Designing a minibinder against a DUF4843 domain-containing protein

The target is a DUF4843 domain-containing protein from an unclassified Bacteroidota organism, and the sequence shown may be one domain of it.

Target sequence: MKQLFIYILLLFMTVACKKIDKLTHFYLNYQTRVTIEQTDISGISFDVRSSIIPTNSDSIFTAQHTSADHVNQIILKQVSLFIVNTDSIQPGTIQSIEIYVLGEGSSDKLIAWTYHITNEMYAPFILSTTTDDLIDYLKKPQIQYRIHGELSGDQVFNIILNIETQYFSSATIVSER

The binder is a helical protein of 74 residues.

Starting sequence: EPIDFDKYTPPEAIQRSLRRLYGGGGATPEERDELFQAFRRFMSAQTPEDYDEAYEEFREVAERIERRAAERAQ

The site is mostly a face of β-strands. It mixes polar residues such as Asn29, Gln78, Ser80 and Glu164 with the rings of His25, Tyr27 and Phe82, and is bordered by a nonpolar loop carrying Pro124 and Ile126. All structures and changes in binding described here are computed, not measured. Each candidate is built from, and compared with, the best design so far, called the reference. Substitutions always refer to the binder.

1. G24P replaces a loop glycine that has no steady contact with the target. The candidate shows improved predicted binding and becomes the reference. Pro24 makes no steady contact either, but the binder's Tyr51 now packs against and hydrogen-bonds to the target's Gln78, while the binder's Pro11 and Phe42 lose their packing. Proline restricts the backbone, so a stiffer loop may be helping indirectly.

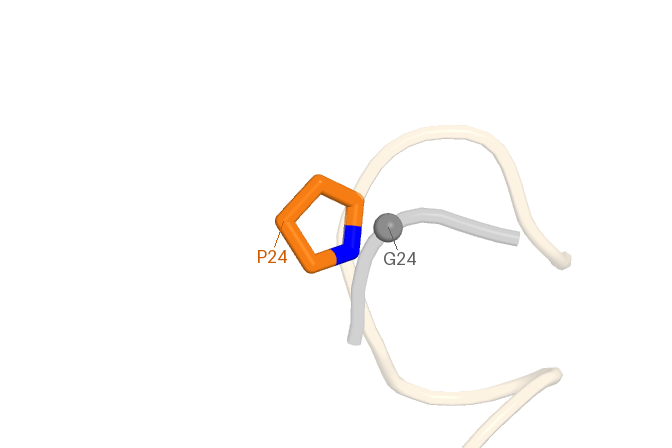
G24P, with no target residue near enough to draw; in close-ups the old side chain is gray, the new one orange and target residues blue. In every panel, a dashed line is a polar contact in that particular model; the discussion ignores those that don't recur across predictions.

2. F39N changes a helix 2 phenylalanine that lies against the target's Ser80, Pro124 and Ile126. This candidate is predicted to bind far less tightly than the reference, and no reliable placement on the target emerges. In this background, a small amide probably cannot make up for the nonpolar surface that the ring buried.

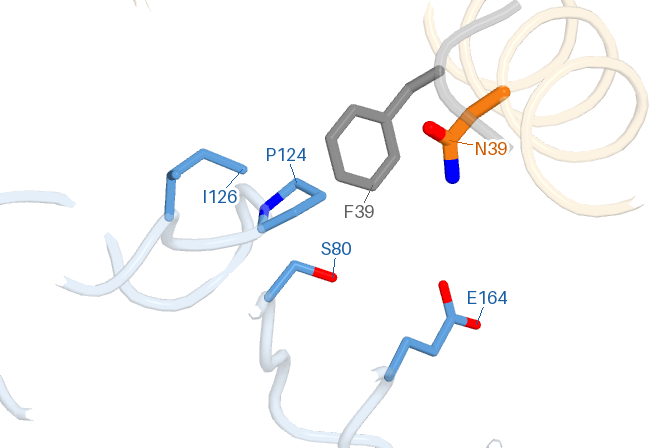
F39N, overlaid on the earlier pose, with target Ser80, Pro124, Ile126 and Glu164.

3. F39N is combined with E57D and V61I. Phe39 covers the target's Ser80, Pro124 and Ile126, whereas Glu57 and Val61, in helix 3, have no lasting contacts. Set against the reference, the candidate's computed binding is far inferior, with an uncertain pose. The added substitutions do not compensate for F39N, and their own effects cannot be separated here.

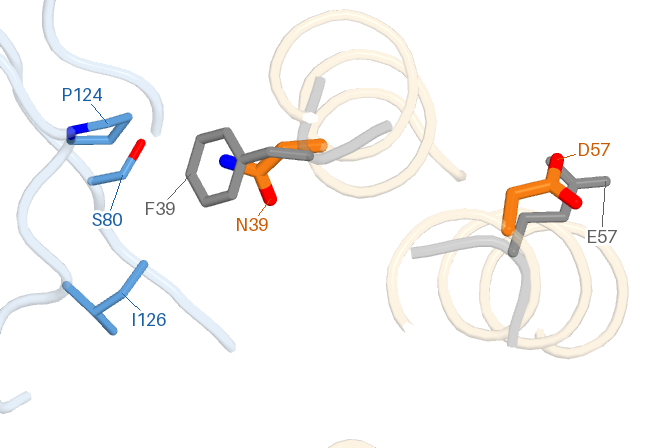
F39N and E57D, overlaid on the earlier pose, with target Ser80, Pro124 and Ile126.

4. V61I alone adds one carbon to a helix 3 side chain that makes no steady target contact. In simulations, the candidate binds much less favorably and settles into no dependable pose. The contacts do not explain this, although the extra bulk might disturb the binder's own packing.

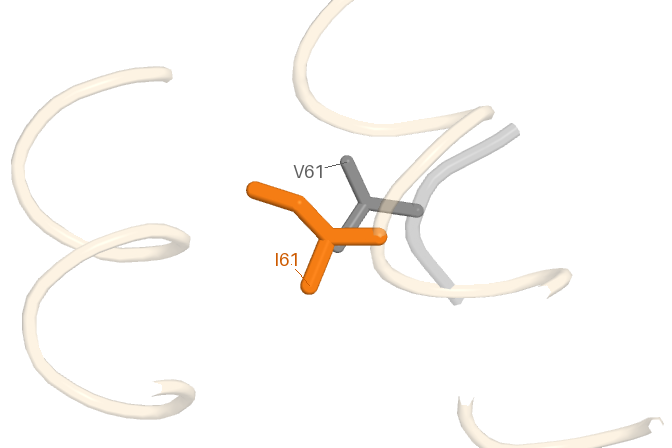
V61I, overlaid on the earlier pose, with no target residue close enough to show.

5. F39N is now joined by P48E and Y55F, both in helix 3. Phe39 rests on the target's Ser80, Pro124 and Ile126, Pro48 rests on its His25, and Tyr55 has no steady contact. If tested, this candidate is expected to come out ahead, and all three substitutions enter the reference. Asn39 hydrogen-bonds to the target's Gln78 and Ser80 and still touches Pro124. Glu48 keeps the packing on His25 and adds a hydrogen bond, while Phe55 makes no steady contact. Nearby, the binder's Pro11 and Phe42 gain packing on the target's Gln78 and its Arg40 on Phe82, though some contacts with Ile126, Glu164 and Gln166 are lost. The new hydrogen bonds plausibly help, but the credit belongs to the combination, since F39N alone is predicted to do harm.

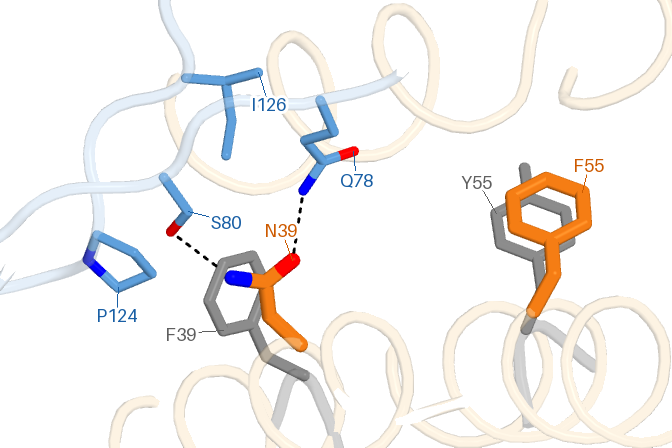
F39N and Y55F, with target Gln78, Ser80, Pro124 and Ile126.

6. R40M, T47F and E48H are made together. Arg40 forms a salt bridge with the target's Glu164 and leans on Phe82, the loop residue Thr47 only grazes Tyr27, and Glu48 hydrogen-bonds to His25. The candidate shows sharply reduced predicted binding, with no trustworthy pose. Methionine cannot form the salt bridge, which is one possible cause, but any of the three could be responsible.

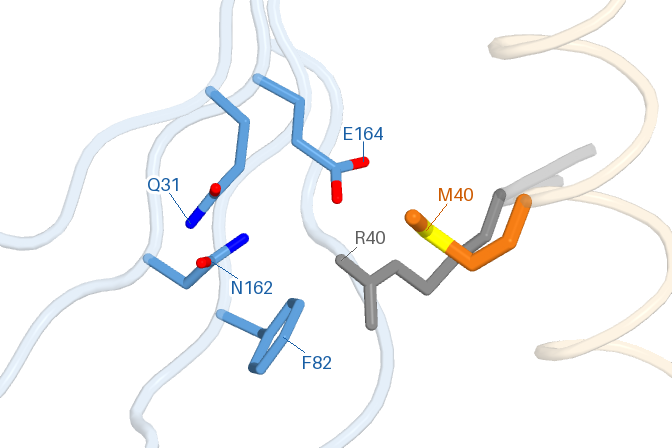
R40M, overlaid on the earlier pose, with target Gln31, Phe82, Asn162 and Glu164.

7. R68A shortens an arginine late in helix 3 that has no persistent target contact. The candidate is predicted to bind much less tightly, and its position on the target is unresolved. No lost contact accounts for this; an effect on the binder's fold or overall charge is only conjecture.

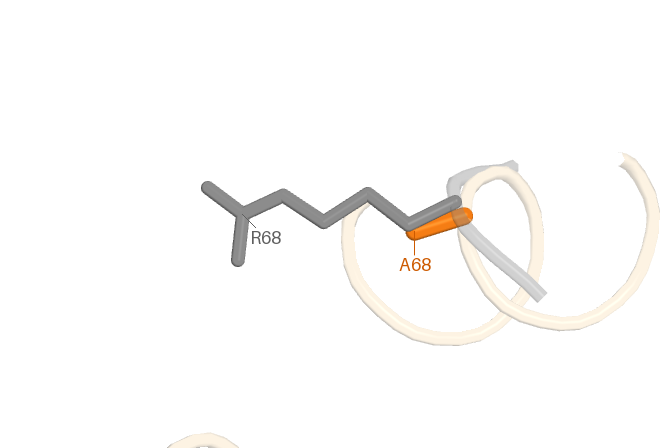
R68A, overlaid on the earlier pose, with no target residue within drawing range.

8. R40K keeps the positive charge of the helix 2 residue that pairs with the target's Glu164 and lies on Phe82. Beside the reference, its computed binding is far inferior, and no pose is well supported. Charge alone seems insufficient. Arginine's longer reach and flat guanidinium group may suit a carboxylate next to an aromatic ring better than lysine's amine does.

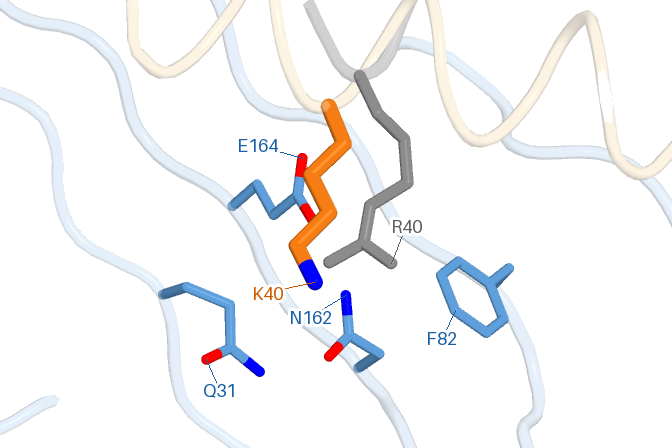
R40K, with target Gln31, Phe82, Asn162 and Glu164.

9. E48R reverses the charge of the glutamate that packs against and hydrogen-bonds to the target's His25. In simulations, the candidate binds far less favorably, without a clear docking position. Arginine cannot accept a hydrogen bond from histidine as glutamate can. A positive charge is also generally less welcome at the start of a helix, where this residue sits.

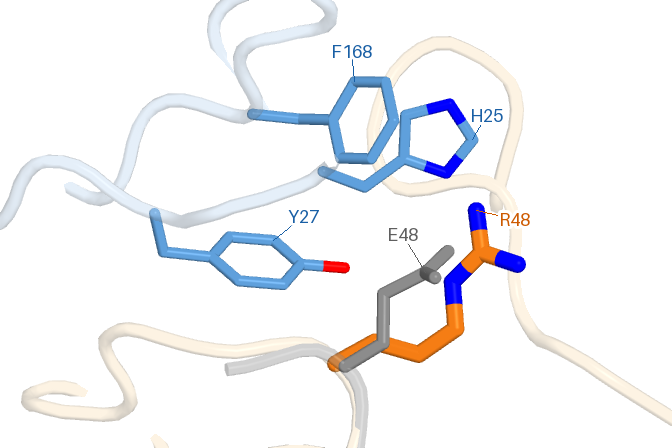
E48R, overlaid on the earlier pose, with target His25, Tyr27 and Phe168.

10. M43L alters a helix 2 methionine that spreads across the target's Gln78, Ser80, Glu164, Thr165 and Gln166. On testing, the candidate is expected to fall far behind the reference, and its pose is unreliable. Both side chains are nonpolar, so shape is the likely issue: slender, flexible methionine can follow a surface that shorter, branched leucine may fit poorly.

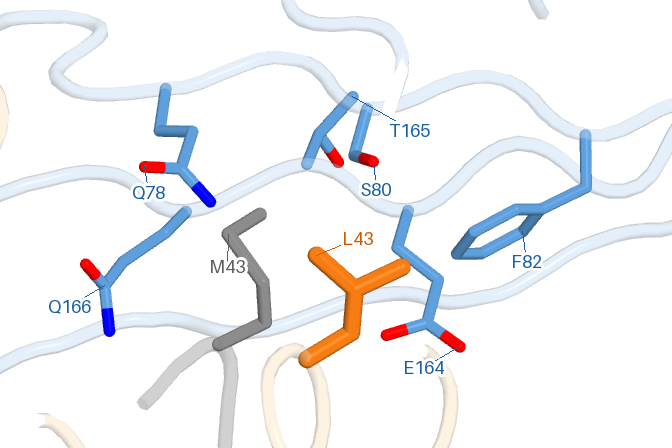
M43L, with target Gln78, Ser80, Phe82, Glu164, Thr165 and Gln166.

11. Q15R replaces a helix 1 glutamine that touches the target's Ile126 and hydrogen-bonds to its backbone. The candidate shows greatly reduced predicted binding and cannot be placed with confidence. An amide can both donate and accept hydrogen bonds, whereas arginine only donates and may be too long for this spot.

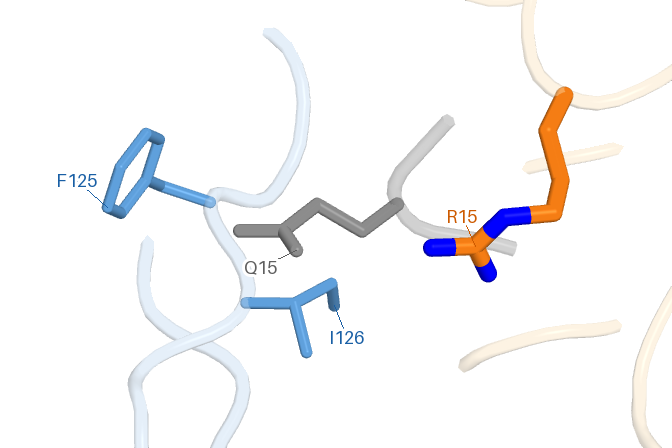
Q15R, overlaid on the earlier pose, with target Phe125 and Ile126.

12. Y51F removes the hydroxyl from a helix 3 tyrosine that sits against the target's Tyr27 and Gln166. The candidate is predicted to bind far less tightly, with no convincing pose. The hydroxyl appears to matter, but it has no steady hydrogen bond to the target in this reference, so the contacts leave the reason open.

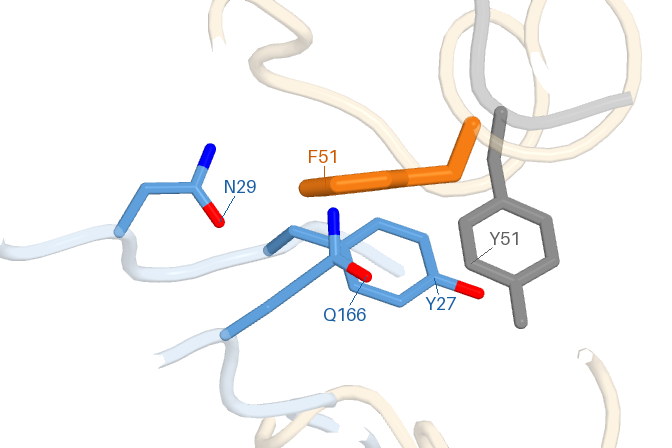
Y51F, overlaid on the earlier pose, with target Tyr27, Asn29 and Gln166.

13. S44D changes the serine at the end of helix 2, whose backbone hydrogen-bonds to the target's Asn29. Compared with the reference, computed binding is much poorer and the pose is undetermined. Aspartate has the same backbone atoms, so any harm to that bond would be indirect. A negative charge at a helix's C-terminal end is generally unfavorable and might shift the backbone.

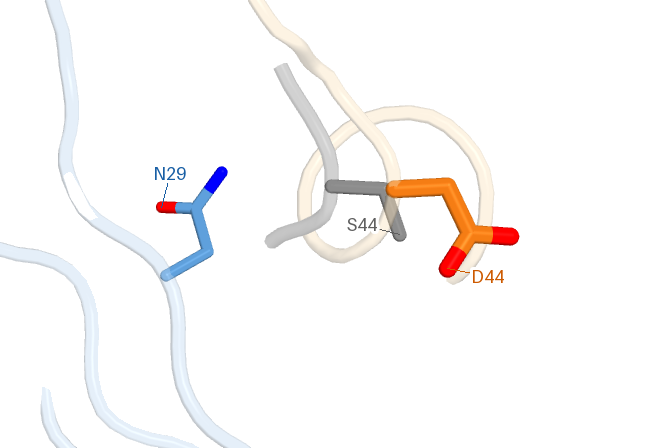
S44D, overlaid on the earlier pose, with target Asn29.

14. Q46L lies in the following loop, where Gln46 makes a backbone-to-backbone hydrogen bond with the target's Tyr27. In simulations, the candidate binds much less favorably and finds no secure pose. A backbone contact does not directly explain a side-chain effect, though leucine may favor a different loop shape.

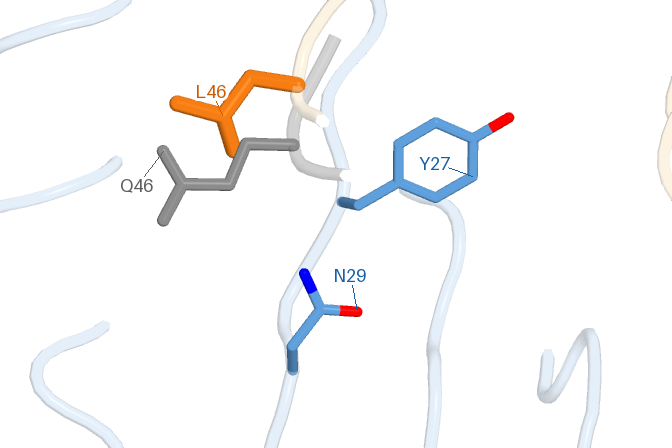
Q46L, with target Tyr27 and Asn29.

15. A54R puts a long, charged side chain in place of a helix 3 alanine with no steady target contact. If tested, the candidate is expected to finish ahead, and it becomes the reference. Arg54 has no steady contact either, but the binder's Ile14 regains its packing on the target's Ile126. The benefit is presumably indirect, perhaps through a small adjustment of the helices.

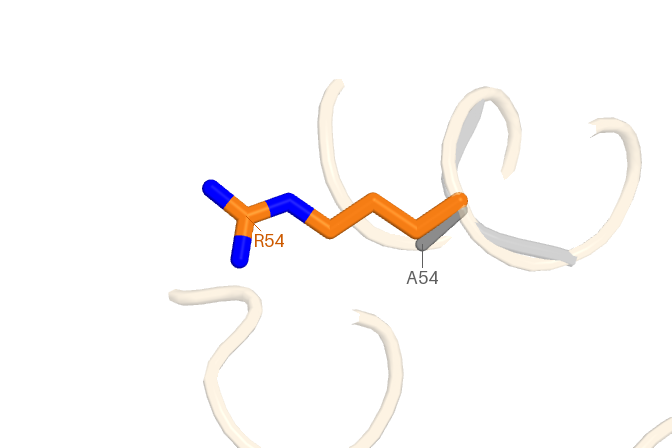
A54R, with no target residue near enough to appear.

16. L18N replaces a helix 1 leucine that packs on the target's Pro124 and Ile126. The candidate shows much weaker predicted binding. Asn18 hydrogen-bonds to the backbone of Pro124 but loses the packing, and the binder's Arg40 gains packing on the target's Glu164. The new bond apparently does not repay the loss of a close nonpolar fit.

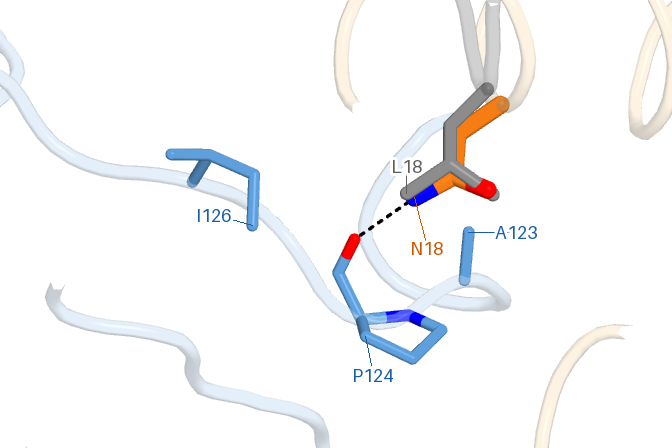
L18N, with target Ala123, Pro124 and Ile126.

17. P11V, L18Y and E48K are combined. Pro11, in helix 1, touches the target's Gln78, Leu18 covers Pro124 and Ile126, and Glu48 hydrogen-bonds to His25. The candidate is predicted to bind far less tightly than the reference. Val11 and Tyr18 keep the same partners, but Lys48 only brushes His25 and Tyr27. The binder's Asn39 and Met43 lose their contacts with the target's Ser80, and its Phe42 leaves Gln78. The result at position 48 echoes E48R, although a bulky Tyr18 could also displace the helices, and no single cause is isolated.

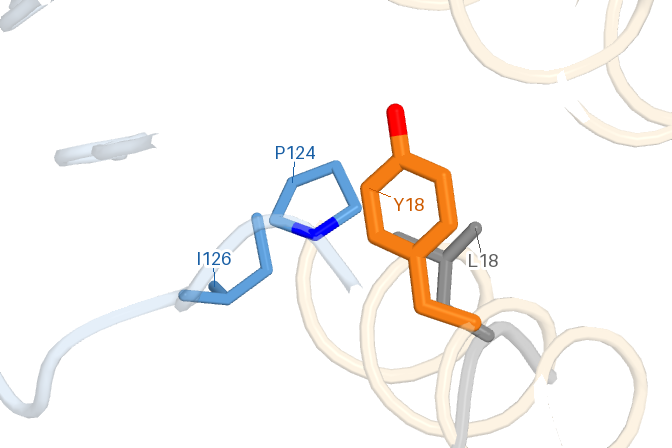
L18Y, with target Pro124 and Ile126.

The best design overall is candidate 15, which carries G24P, F39N, P48E, A54R and Y55F. Its predicted binding is far better than that of the starting design, and its interface is modelled with confidence.

Final sequence: EPIDFDKYTPPEAIQRSLRRLYGPGGATPEERDELFQANRRFMSAQTEEDYDERFEEFREVAERIERRAAERAQ

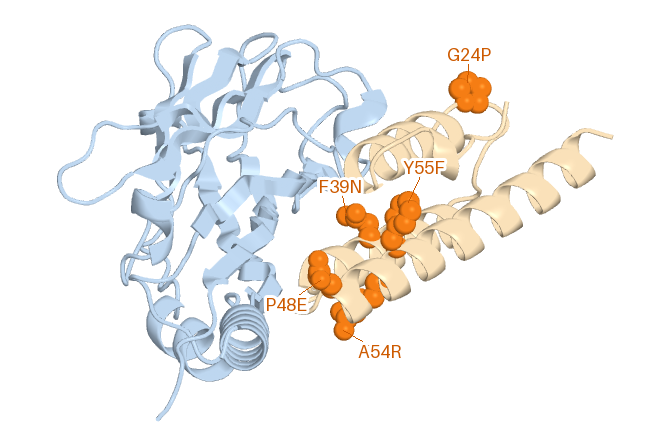
The final complex, with the target pale blue, the binder pale orange and side chains that differ from the start as orange spheres.

What does this target want from a binder? Along its Pro124–Ile126 loop, the predictions favor nonpolar cover, with leucine at binder position 18, flanked by Ile14, Tyr22 and Phe36, and a glutamine at 15 to meet the target's backbone. On the strands, they favor a flexible methionine at 43, arginine at 40 for the target's Glu164, glutamate at 48 for its His25, and tyrosine at 51 against its Tyr27. Asparagine at 39 suits the target's Gln78 and Ser80, but is favored only in the company of Glu48 and Phe55. Binder residues 44 to 46 hold the target's Asn29 and Tyr27 through their backbone, and fare best as they are.

The predictions disfavor a positive charge at 48, a small polar residue at 18, arginine at 15, aspartate at 44, leucine at 46, and even the conservative R40K, M43L and Y51F. Many of these losses come without a reliable pose, so their chemical explanations remain tentative. Positions outside the interface also need care: Pro24 and Arg54 improve predicted binding, while V61I and R68A greatly reduce it.